Recognition of a PemK/MazF family toxin by a helical minibinder

A surface made largely of loops, with basic side chains scattered among hydrophobic ones, poses a mixed chemical problem. A binder must cover the nonpolar groups without stranding the nearby charges and backbone amides, which give up contact with water as the surfaces meet. Such was the site considered here, on a type II toxin-antitoxin system PemK/MazF family toxin from Paenibacillaceae. Every structure and every effect on binding was computed by a predictive model, and none was measured.

Target sequence: MNKEHEHGGAFRASSEKRERNSRTEYAKKLKTKQIYDWLPLQLEMAHHWIEHEKTQTKRNMARGAVHFCQFGENIGCEQNEERPVVIISNNTVNSTSGNVLVIPLTKNLKIRTFPKTGQPILTKEGNPIPRFQSHYFLFKNKYDFLAFDSAAKTEETTSVSKIRLKDHLGSLDEEDISRLETRLKWSFGL

Starting minibinder, 92 residues: MSKKEKDEKDSERYVSILENIVKELEKEGSENAKEAAERLKELIDDIKKYYPKTDDEEVKEDVEDLVYISQYPGPNEFPYSLVETIGKKLKQ

Here is the predicted structure of the unmutated complex.
């Protein structure tokens, strides 16, 4: 094809498309590897549940407790890998079900900023404020069991098997649990 | 409705909402809640006085953002820097 002069924009667009395709193929290869690495661990976890179902079901989980949770490798914007979660199901469910409801924590804080300057909107203490009404911040200066200042993403609340829950890291106080409930109601359209 | 009439109605609506938030903060009663309530009452007075007169559309948007943010925060998430910025912009 010898029309590069007449199609300068087409040449640039073609180069950008090749770069996009290369990034997509890399992402697909990486995800494929992550899934294949996870599958044997998923099988082990599924077998472990079967072998220990009574013990796992009877594990006493508490509302407001924070645990590491193994999500594995999932699809799209779903949670992946290990991360802290807050148990938010009521204690009747927590004592009787093999599953609990959890709110995932992320270290990636999405904050409110002034549009023109990009500066954070701050509390009196100098803390940032969540950009999204469904998010609630938990700071490590209050909860030393957190490795990072964290956002609880209530819109990503999900049911998990108790077998996915690992070490109990600590527990939230009643005020923070109440604030999370407000965010949950908003996330569920209540 | 004229722009002036719309701004006056918006001002009245925002003031009513923010006054209810002051009441919630005062009912909670912690030192942080009391301070947030006082800063918000000062801003409410500035909104009543200056909001219908301003041509600054940015500050009008900031007031709307404040109203939205404030409906669910406890005193731990009170947007102190936004409240102060709005007060300064309104008085320019």
């Amino acid at each position: 094809m010898n029309k590069e002069h007449e199609h300068g924009g087409a040449f640039r667009a073609s180069s950008e498309k090749r770069e996009r395709n290369s990034r997509t193929e890399y992402a697909k290869k990486l995800k494929t590897k992550q899934i294949y690495d996870w599958l044997p661990l998923q099988l082990e976890m599924a077998h472990h549940w079967i072998e220990h179902e009574k013990t796992q079901t009877k594990r006493n989980m508490a509302r407001g407790a924070v645990h590491f949770c193994q999500f594995g490798e999932n699809i799209g914007c779903e949670q992946n890998e290990e991360r802290p979660v807050v148990i938010i199901s009521n204690n009747t469910v927590n004592s009787t079900s093999g599953n609990v409801l959890v709110i995932p924590l992320t270290k990636n804080l999405k904050i409110r900023t002034f549009p023109k300057t990009g500066q954070p909107i701050l509390t009196k203490e100098g803390n940032p404020i969540p950009r999204f009404q469904s998010h609630y911040f938990l700071f490590k200066n209050k909860y030393d069991f957190l490795a990072f200042d964290s956002a609880a993403k209530t819109e990503e609340t999900t049911s998990v098997s108790k077998i996915r829950l690992k070490d109990h890291l600590g527990s939230l106080d009643e005020e923070d649990i109440s604030r999370l409930e407000t965010r949950l109601k908003w996330s569920f359209g209540l | 409705m004229s722009k002036k009439e719309k701004d006056e109605k918006d001002s009245e609506r925002y003031v009513s909402i923010l006054e209810n938030i002051v009441k919630e903060l005062e009912k909670e009663g912690s030192e942080n809640a009391k301070e947030a309530a006082e800063r918000l009452k000062e801003l409410i007075d500035d909104i009543k006085k200056y909001y219908p007169k301003t041509d600054d559309e940015e500050v009008k948007e900031d007031v709307e953002d404040l109203v939205y943010i404030s409906q669910y925060p406890g005193p731990n998430e009170f947007p102190y820097s936004l409240v102060e910025t709005i007060g300064k912009k309104l008085k320019q």

In the starting model, binder residues Y80 and S81 hydrogen-bonded to the backbone of target L122, while binder L82 and T85 lay against target F114. Binder E28, E35 and E77 formed salt bridges with target R179, K124 and R183, respectively. Each round altered the incumbent, the best design up to that point, and was judged against it.

Round 1 introduced E28N, and predicted affinity registered a steep fall. In the binder's first helix, E28 had paired with target R179; with asparagine there, the binder could not be placed reliably. The shorter, neutral amide cannot form a salt bridge, which may have contributed to the loss.

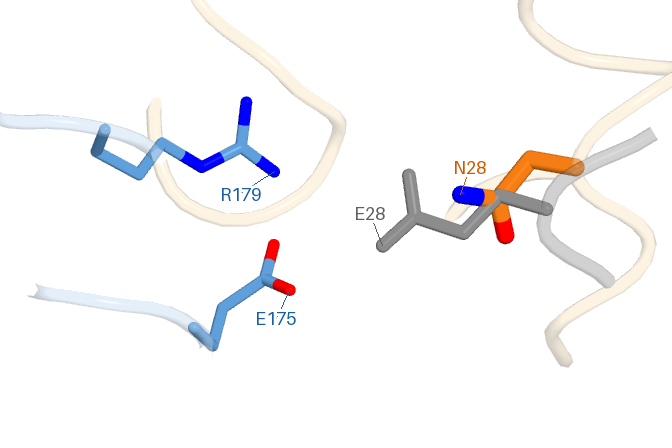
E28N near target E175 and R179, with the old side chain in gray, the new one in orange and target residues in blue. Throughout, dashed lines are the polar contacts of just the one model drawn; the description keeps to bonds found in a majority of the models.

In round 2, the binder carrying P79G fell far short of the incumbent in predicted binding. P79, in the loop before the fourth helix, had only grazed target I121, L122 and I129, yet the variant had no dependable bound arrangement. Proline restricts the backbone and glycine frees it, so the ring may have held this loop in a useful shape.

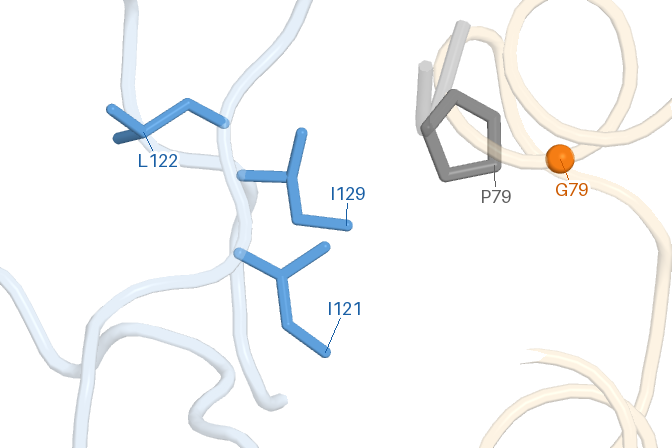
P79G with target I121, L122 and I129.

Under E58D, in round 3, predicted affinity held steady. The shorter acid in the third helix kept its contact with target K116 and added a salt bridge to it, while binder Y72 gained a hydrogen bond to target R112. Such polar bonds may only have repaid the cost of displacing water. E58 was retained.

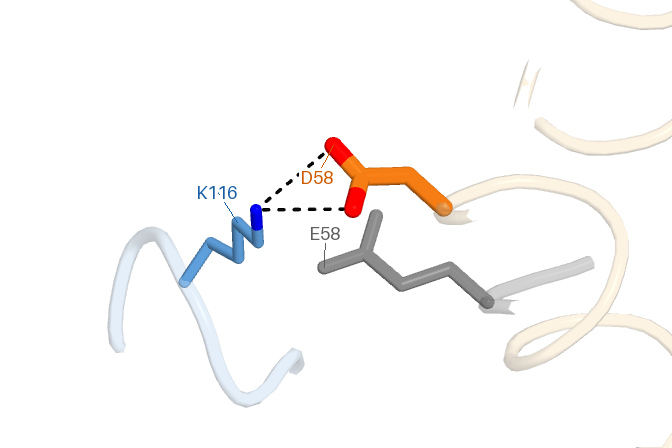
E58D with target K116.

Round 4 combined D62Y and Y68E in the third helix, and predicted affinity registered a rise. D62 had lacked a steady partner, whereas Y62 rested against target F114 and P115. At position 68, glutamate gave up the tyrosine's packing and hydrogen bond with target Q133, and binder N76 moved its hydrogen bond from target E175 to Y136. An aromatic ring suits a phenylalanine and proline surface and plausibly supplied the gain, although neither substitution was tested alone. Both were carried forward.

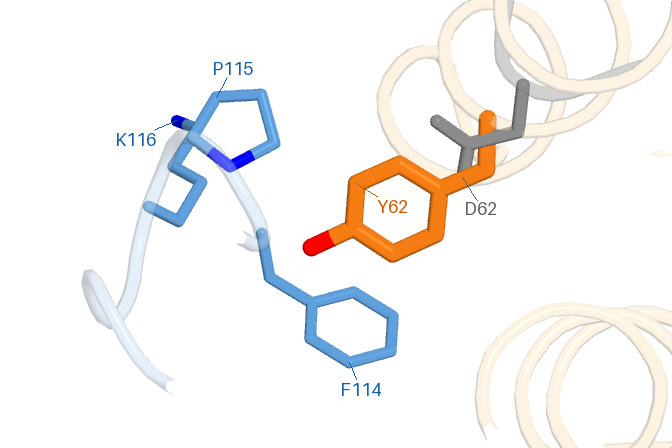
D62Y with target F114, P115 and K116.

The round 5 binder, carrying E77A and F78A, was predicted to bind far less well than the incumbent. Of these loop residues, E77 had lain against target Y136 and paired with R183, while F78 had brushed target L122, T123, K124 and I129. No credible complex emerged with the two alanines. An ion pair and a large ring were removed together, so their shares of the loss could not be separated.

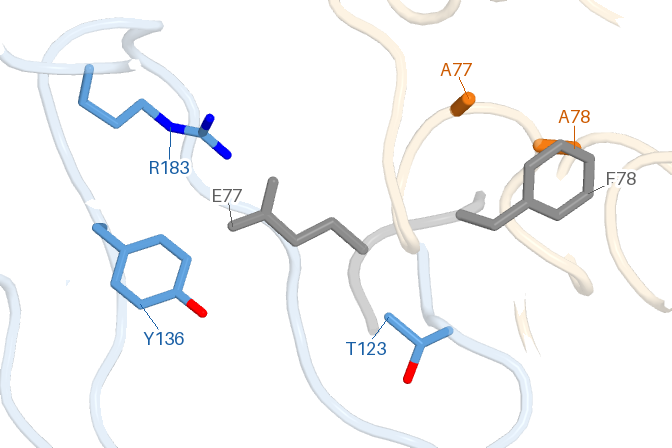
E77A and F78A laid onto the earlier design's pose, with target T123, Y136 and R183.

Under Y62W, in round 6, predicted affinity dropped sharply. The tyrosine had covered target F114 and P115, but the tryptophan variant could not be positioned with confidence. Aromatic character alone was apparently insufficient: the indole may have been too bulky, or the tyrosine hydroxyl may have mattered.

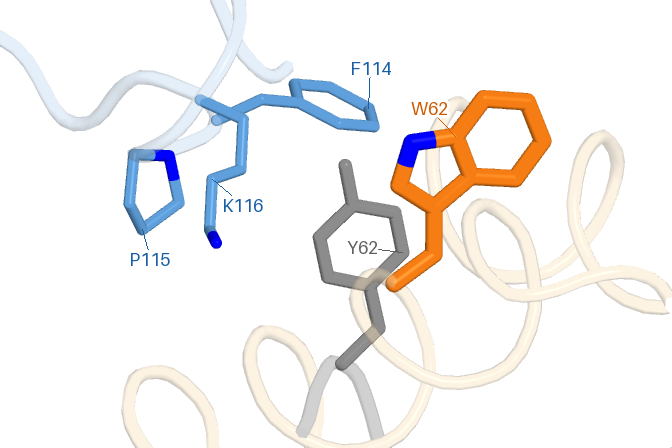
Y62W with target F114, P115 and K116.

Round 7 introduced K53E, and predicted affinity came back level. Neither side chain at this second-helix position held a steady contact with the target, which probably explained why a charge reversal was tolerated. The incumbent stood.

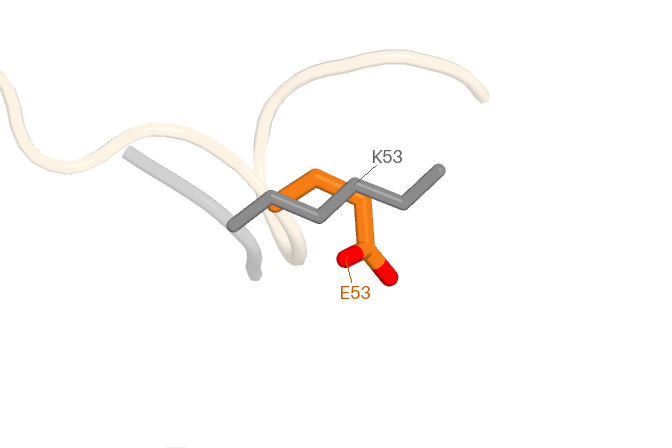
K53E, with no target residue close enough to be drawn.

In round 8, the binder carrying Y72Q and L82K greatly underperformed the incumbent in modelled binding. Y72, in the third helix, had no steady partner in that incumbent, while L82, in the fourth, sat against target F114 and I121. The variant's placement was uncertain. Putting a charge on that hydrophobic patch was a likely cause, though a cost from losing the tyrosine could not be excluded.

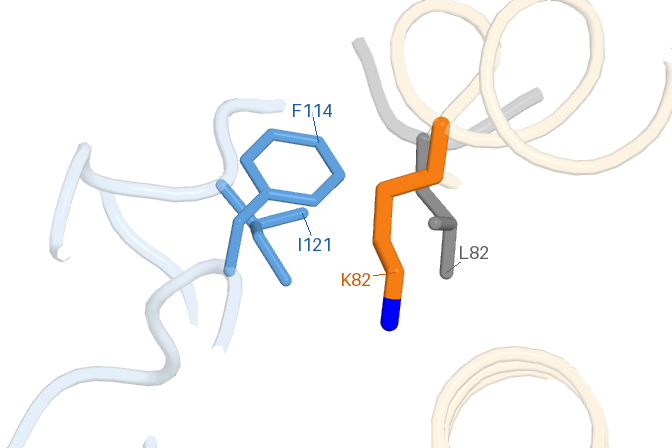
L82K with target F114 and I121.

Under E61A and F78Y, in round 9, predicted affinity went down steeply. Binder E61, in the third helix, had made no lasting target contact, and F78 only glancing ones, yet the model found no convincing way to dock the variant. The contacts did not explain a loss of this size.

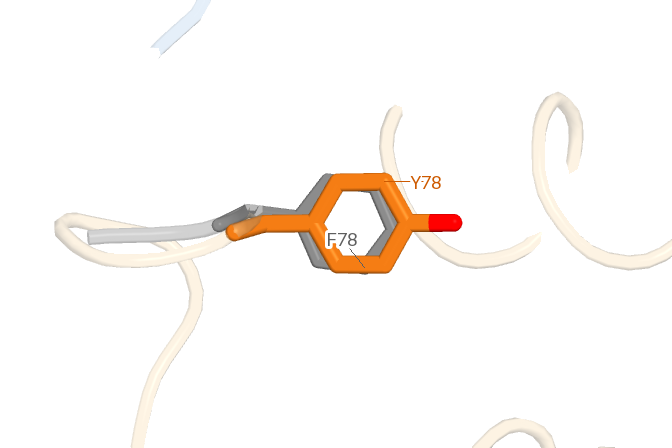
F78Y, with no target residue close enough to be drawn.

Round 10 paired E35R with E61A, and predicted affinity registered a fall. E35, in the second helix, had lain along target K124 and formed a salt bridge with it; arginine instead brought a positive charge close to that lysine. Position 61 had no steady contact before or after, so repulsion was the more evident explanation, though it was not isolated. Because this variant still docked with E61A present, F78Y appeared to have contributed to the larger loss in round 9.

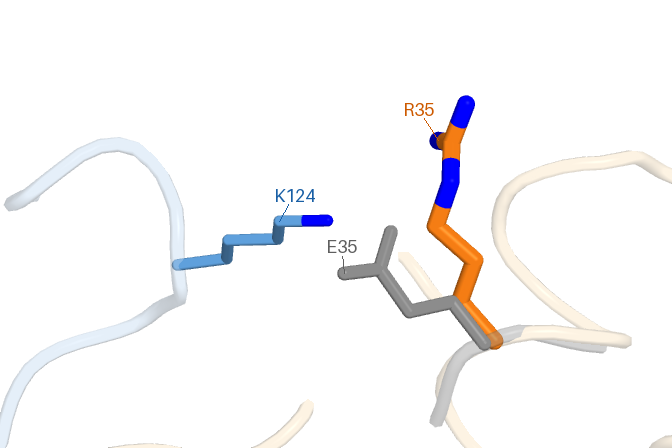
E35R with target K124.

The round 11 binder, carrying E35N and L82R, trailed the incumbent by a wide margin in predicted binding. It lost the acid facing target K124 and the leucine covering target F114 and I121, and yielded no trustworthy complex. The result echoed round 8 in suggesting that a cation was unsuited to position 82, but again a second substitution clouded the attribution.

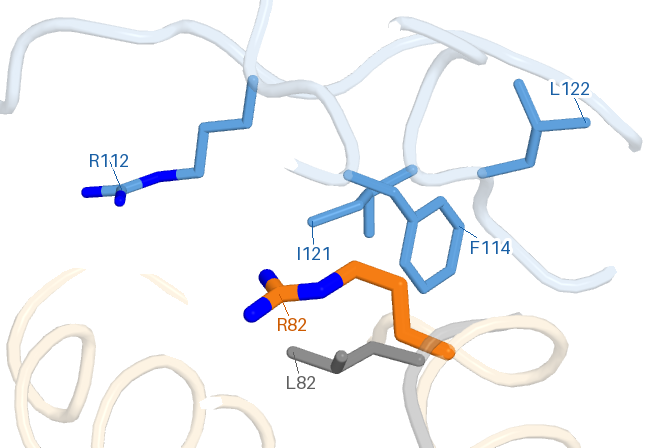
L82R laid onto the earlier design's pose, with target R112, F114, I121 and L122.

Under S11M, in round 12, predicted affinity was essentially unchanged. Neither serine nor methionine at this first-helix position engaged the target steadily, so the added hydrophobic surface presumably had nothing to cover. The substitution was not kept.

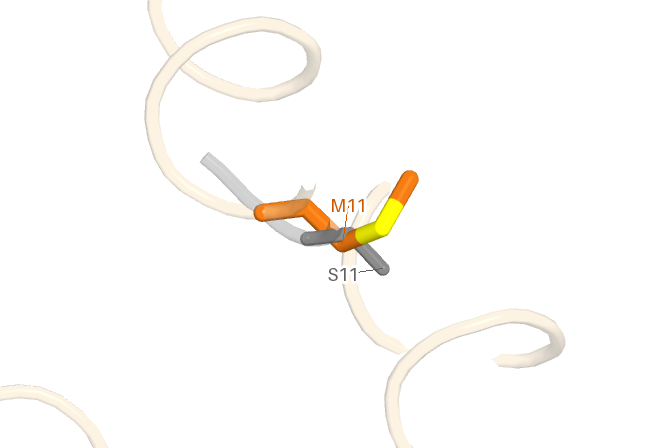
S11M, with no target residue close enough to be drawn.

Round 13 combined N32D and D65T, and predicted affinity came back higher. In the second helix, N32 had skimmed target E125, whereas D32 lightly met K124, a compatible charge. In the third helix, D65 had scarcely reached target P115, whereas T65 settled against it. Threonine's methyl group probably suited the proline ring better than a carboxylate, but either substitution could have helped. Both entered the incumbent.

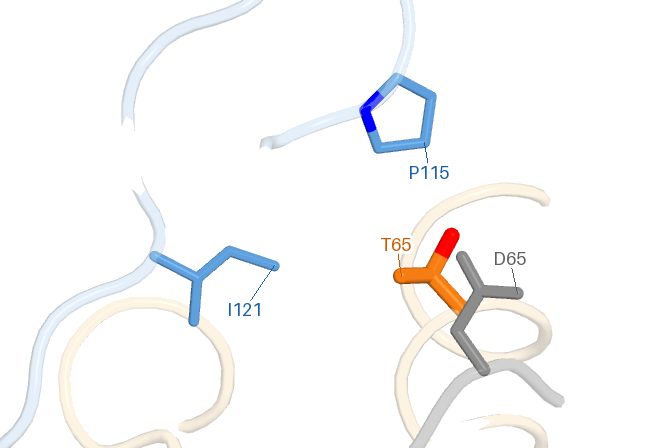
D65T with target P115 and I121.

In round 14, the binder carrying E28R and E61R underperformed the incumbent in predicted binding. By this stage binder E61 lay against target P115 and formed a salt bridge with K116; R61 kept only a faint contact with P115. R28 replaced the salt bridge to target R179 with a close approach of like charges. The loss of both ion pairs was a reasonable cause, although the contacts did not explain why it cost less than E28N alone had in the starting design.

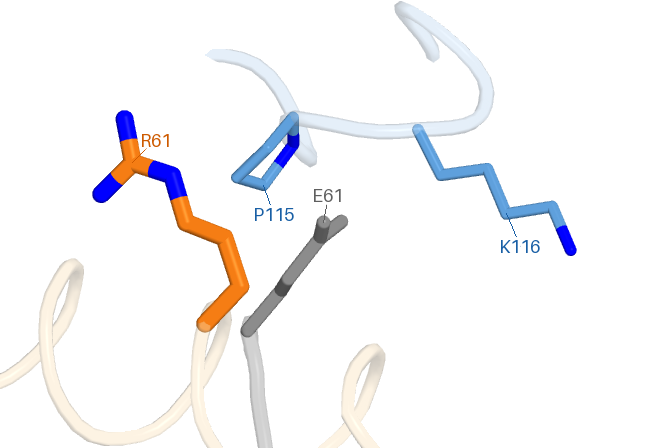
E61R with target P115 and K116.

Under P73V, in round 15, predicted affinity went up. The backbone of this loop proline had hydrogen-bonded to target R183, whereas valine made only light contact with I129 and R183. The gains lay elsewhere: binder E68 formed a salt bridge with target R112, binder I69 met target I121, and binder Y72 hydrogen-bonded to the backbone of target P130, although binder E77 lost its contact with P130. Releasing the proline's constraint may have let the adjoining helix seat more closely. The substitution was carried forward.

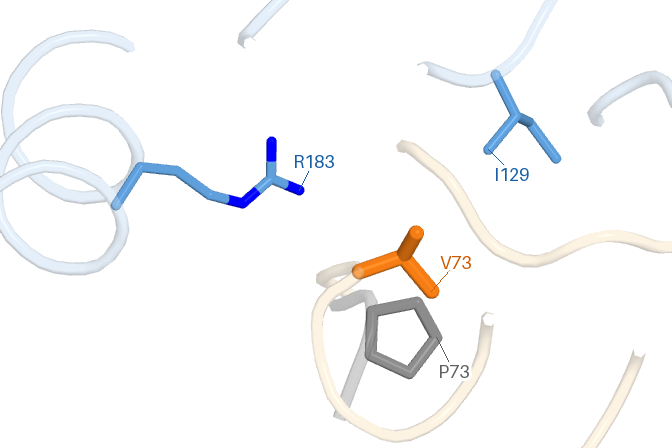
P73V with target I129 and R183.

Round 16 introduced P79K, and predicted affinity registered a large drop. The proline had again been in slight contact with target I121, L122 and I129, and the lysine variant had no well-defined position on the target. A charge would sit poorly among those residues, but the similar result with glycine pointed to loss of the proline ring as the common cause.

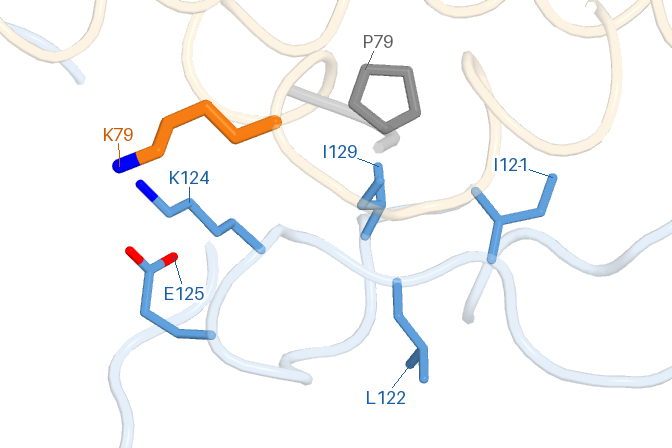
P79K laid onto the earlier design's pose, with target I121, L122, K124, E125 and I129.

The best design was the incumbent established in round 15. It carried N32D, D62Y, D65T, Y68E and P73V, gave a confidently modelled interface, and was predicted to bind far better than the starting design.

Final sequence: MSKKEKDEKDSERYVSILENIVKELEKEGSEDAKEAAERLKELIDDIKKYYPKTDDEEVKEYVETLVEISQYVGPNEFPYSLVETIGKKLKQ

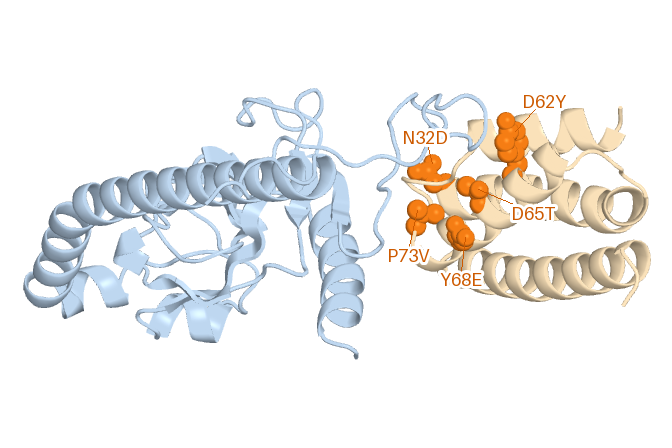
The whole final complex, with the target in pale blue, the binder in pale orange and the side chains that differ from the start as orange spheres.

Against this target, the predictions favored uncharged cover for the hydrophobic loop residues. Binder Y62 lay over target F114 and P115, with threonine rather than aspartate nearby at position 65, while binder I69, L82 and T85 between them covered target I121 and F114. Hydrogen bonds appeared to set the register: binder Y80 and S81 to the backbone of target L122, binder Y72 to target R112 and the backbone of P130 and R131, and binder N76 to target Y136. Around these contacts the predictions favored acids facing the target's bases, with binder E28, E35, E61, E68 and E77 paired with target R179, K124, K116, R112 and R183, respectively.

The predictions also favored keeping the binder's E77, F78 and P79 loop segment intact, however light some of its contacts, while preferring valine to proline at position 73. They disfavored asparagine at 28, tryptophan at 62 and glycine or lysine at 79. On the less direct evidence of paired substitutions, they also argued against positive charge at binder positions 28, 35 and 61, which faced basic residues, and at 82, which faced the hydrophobic patch.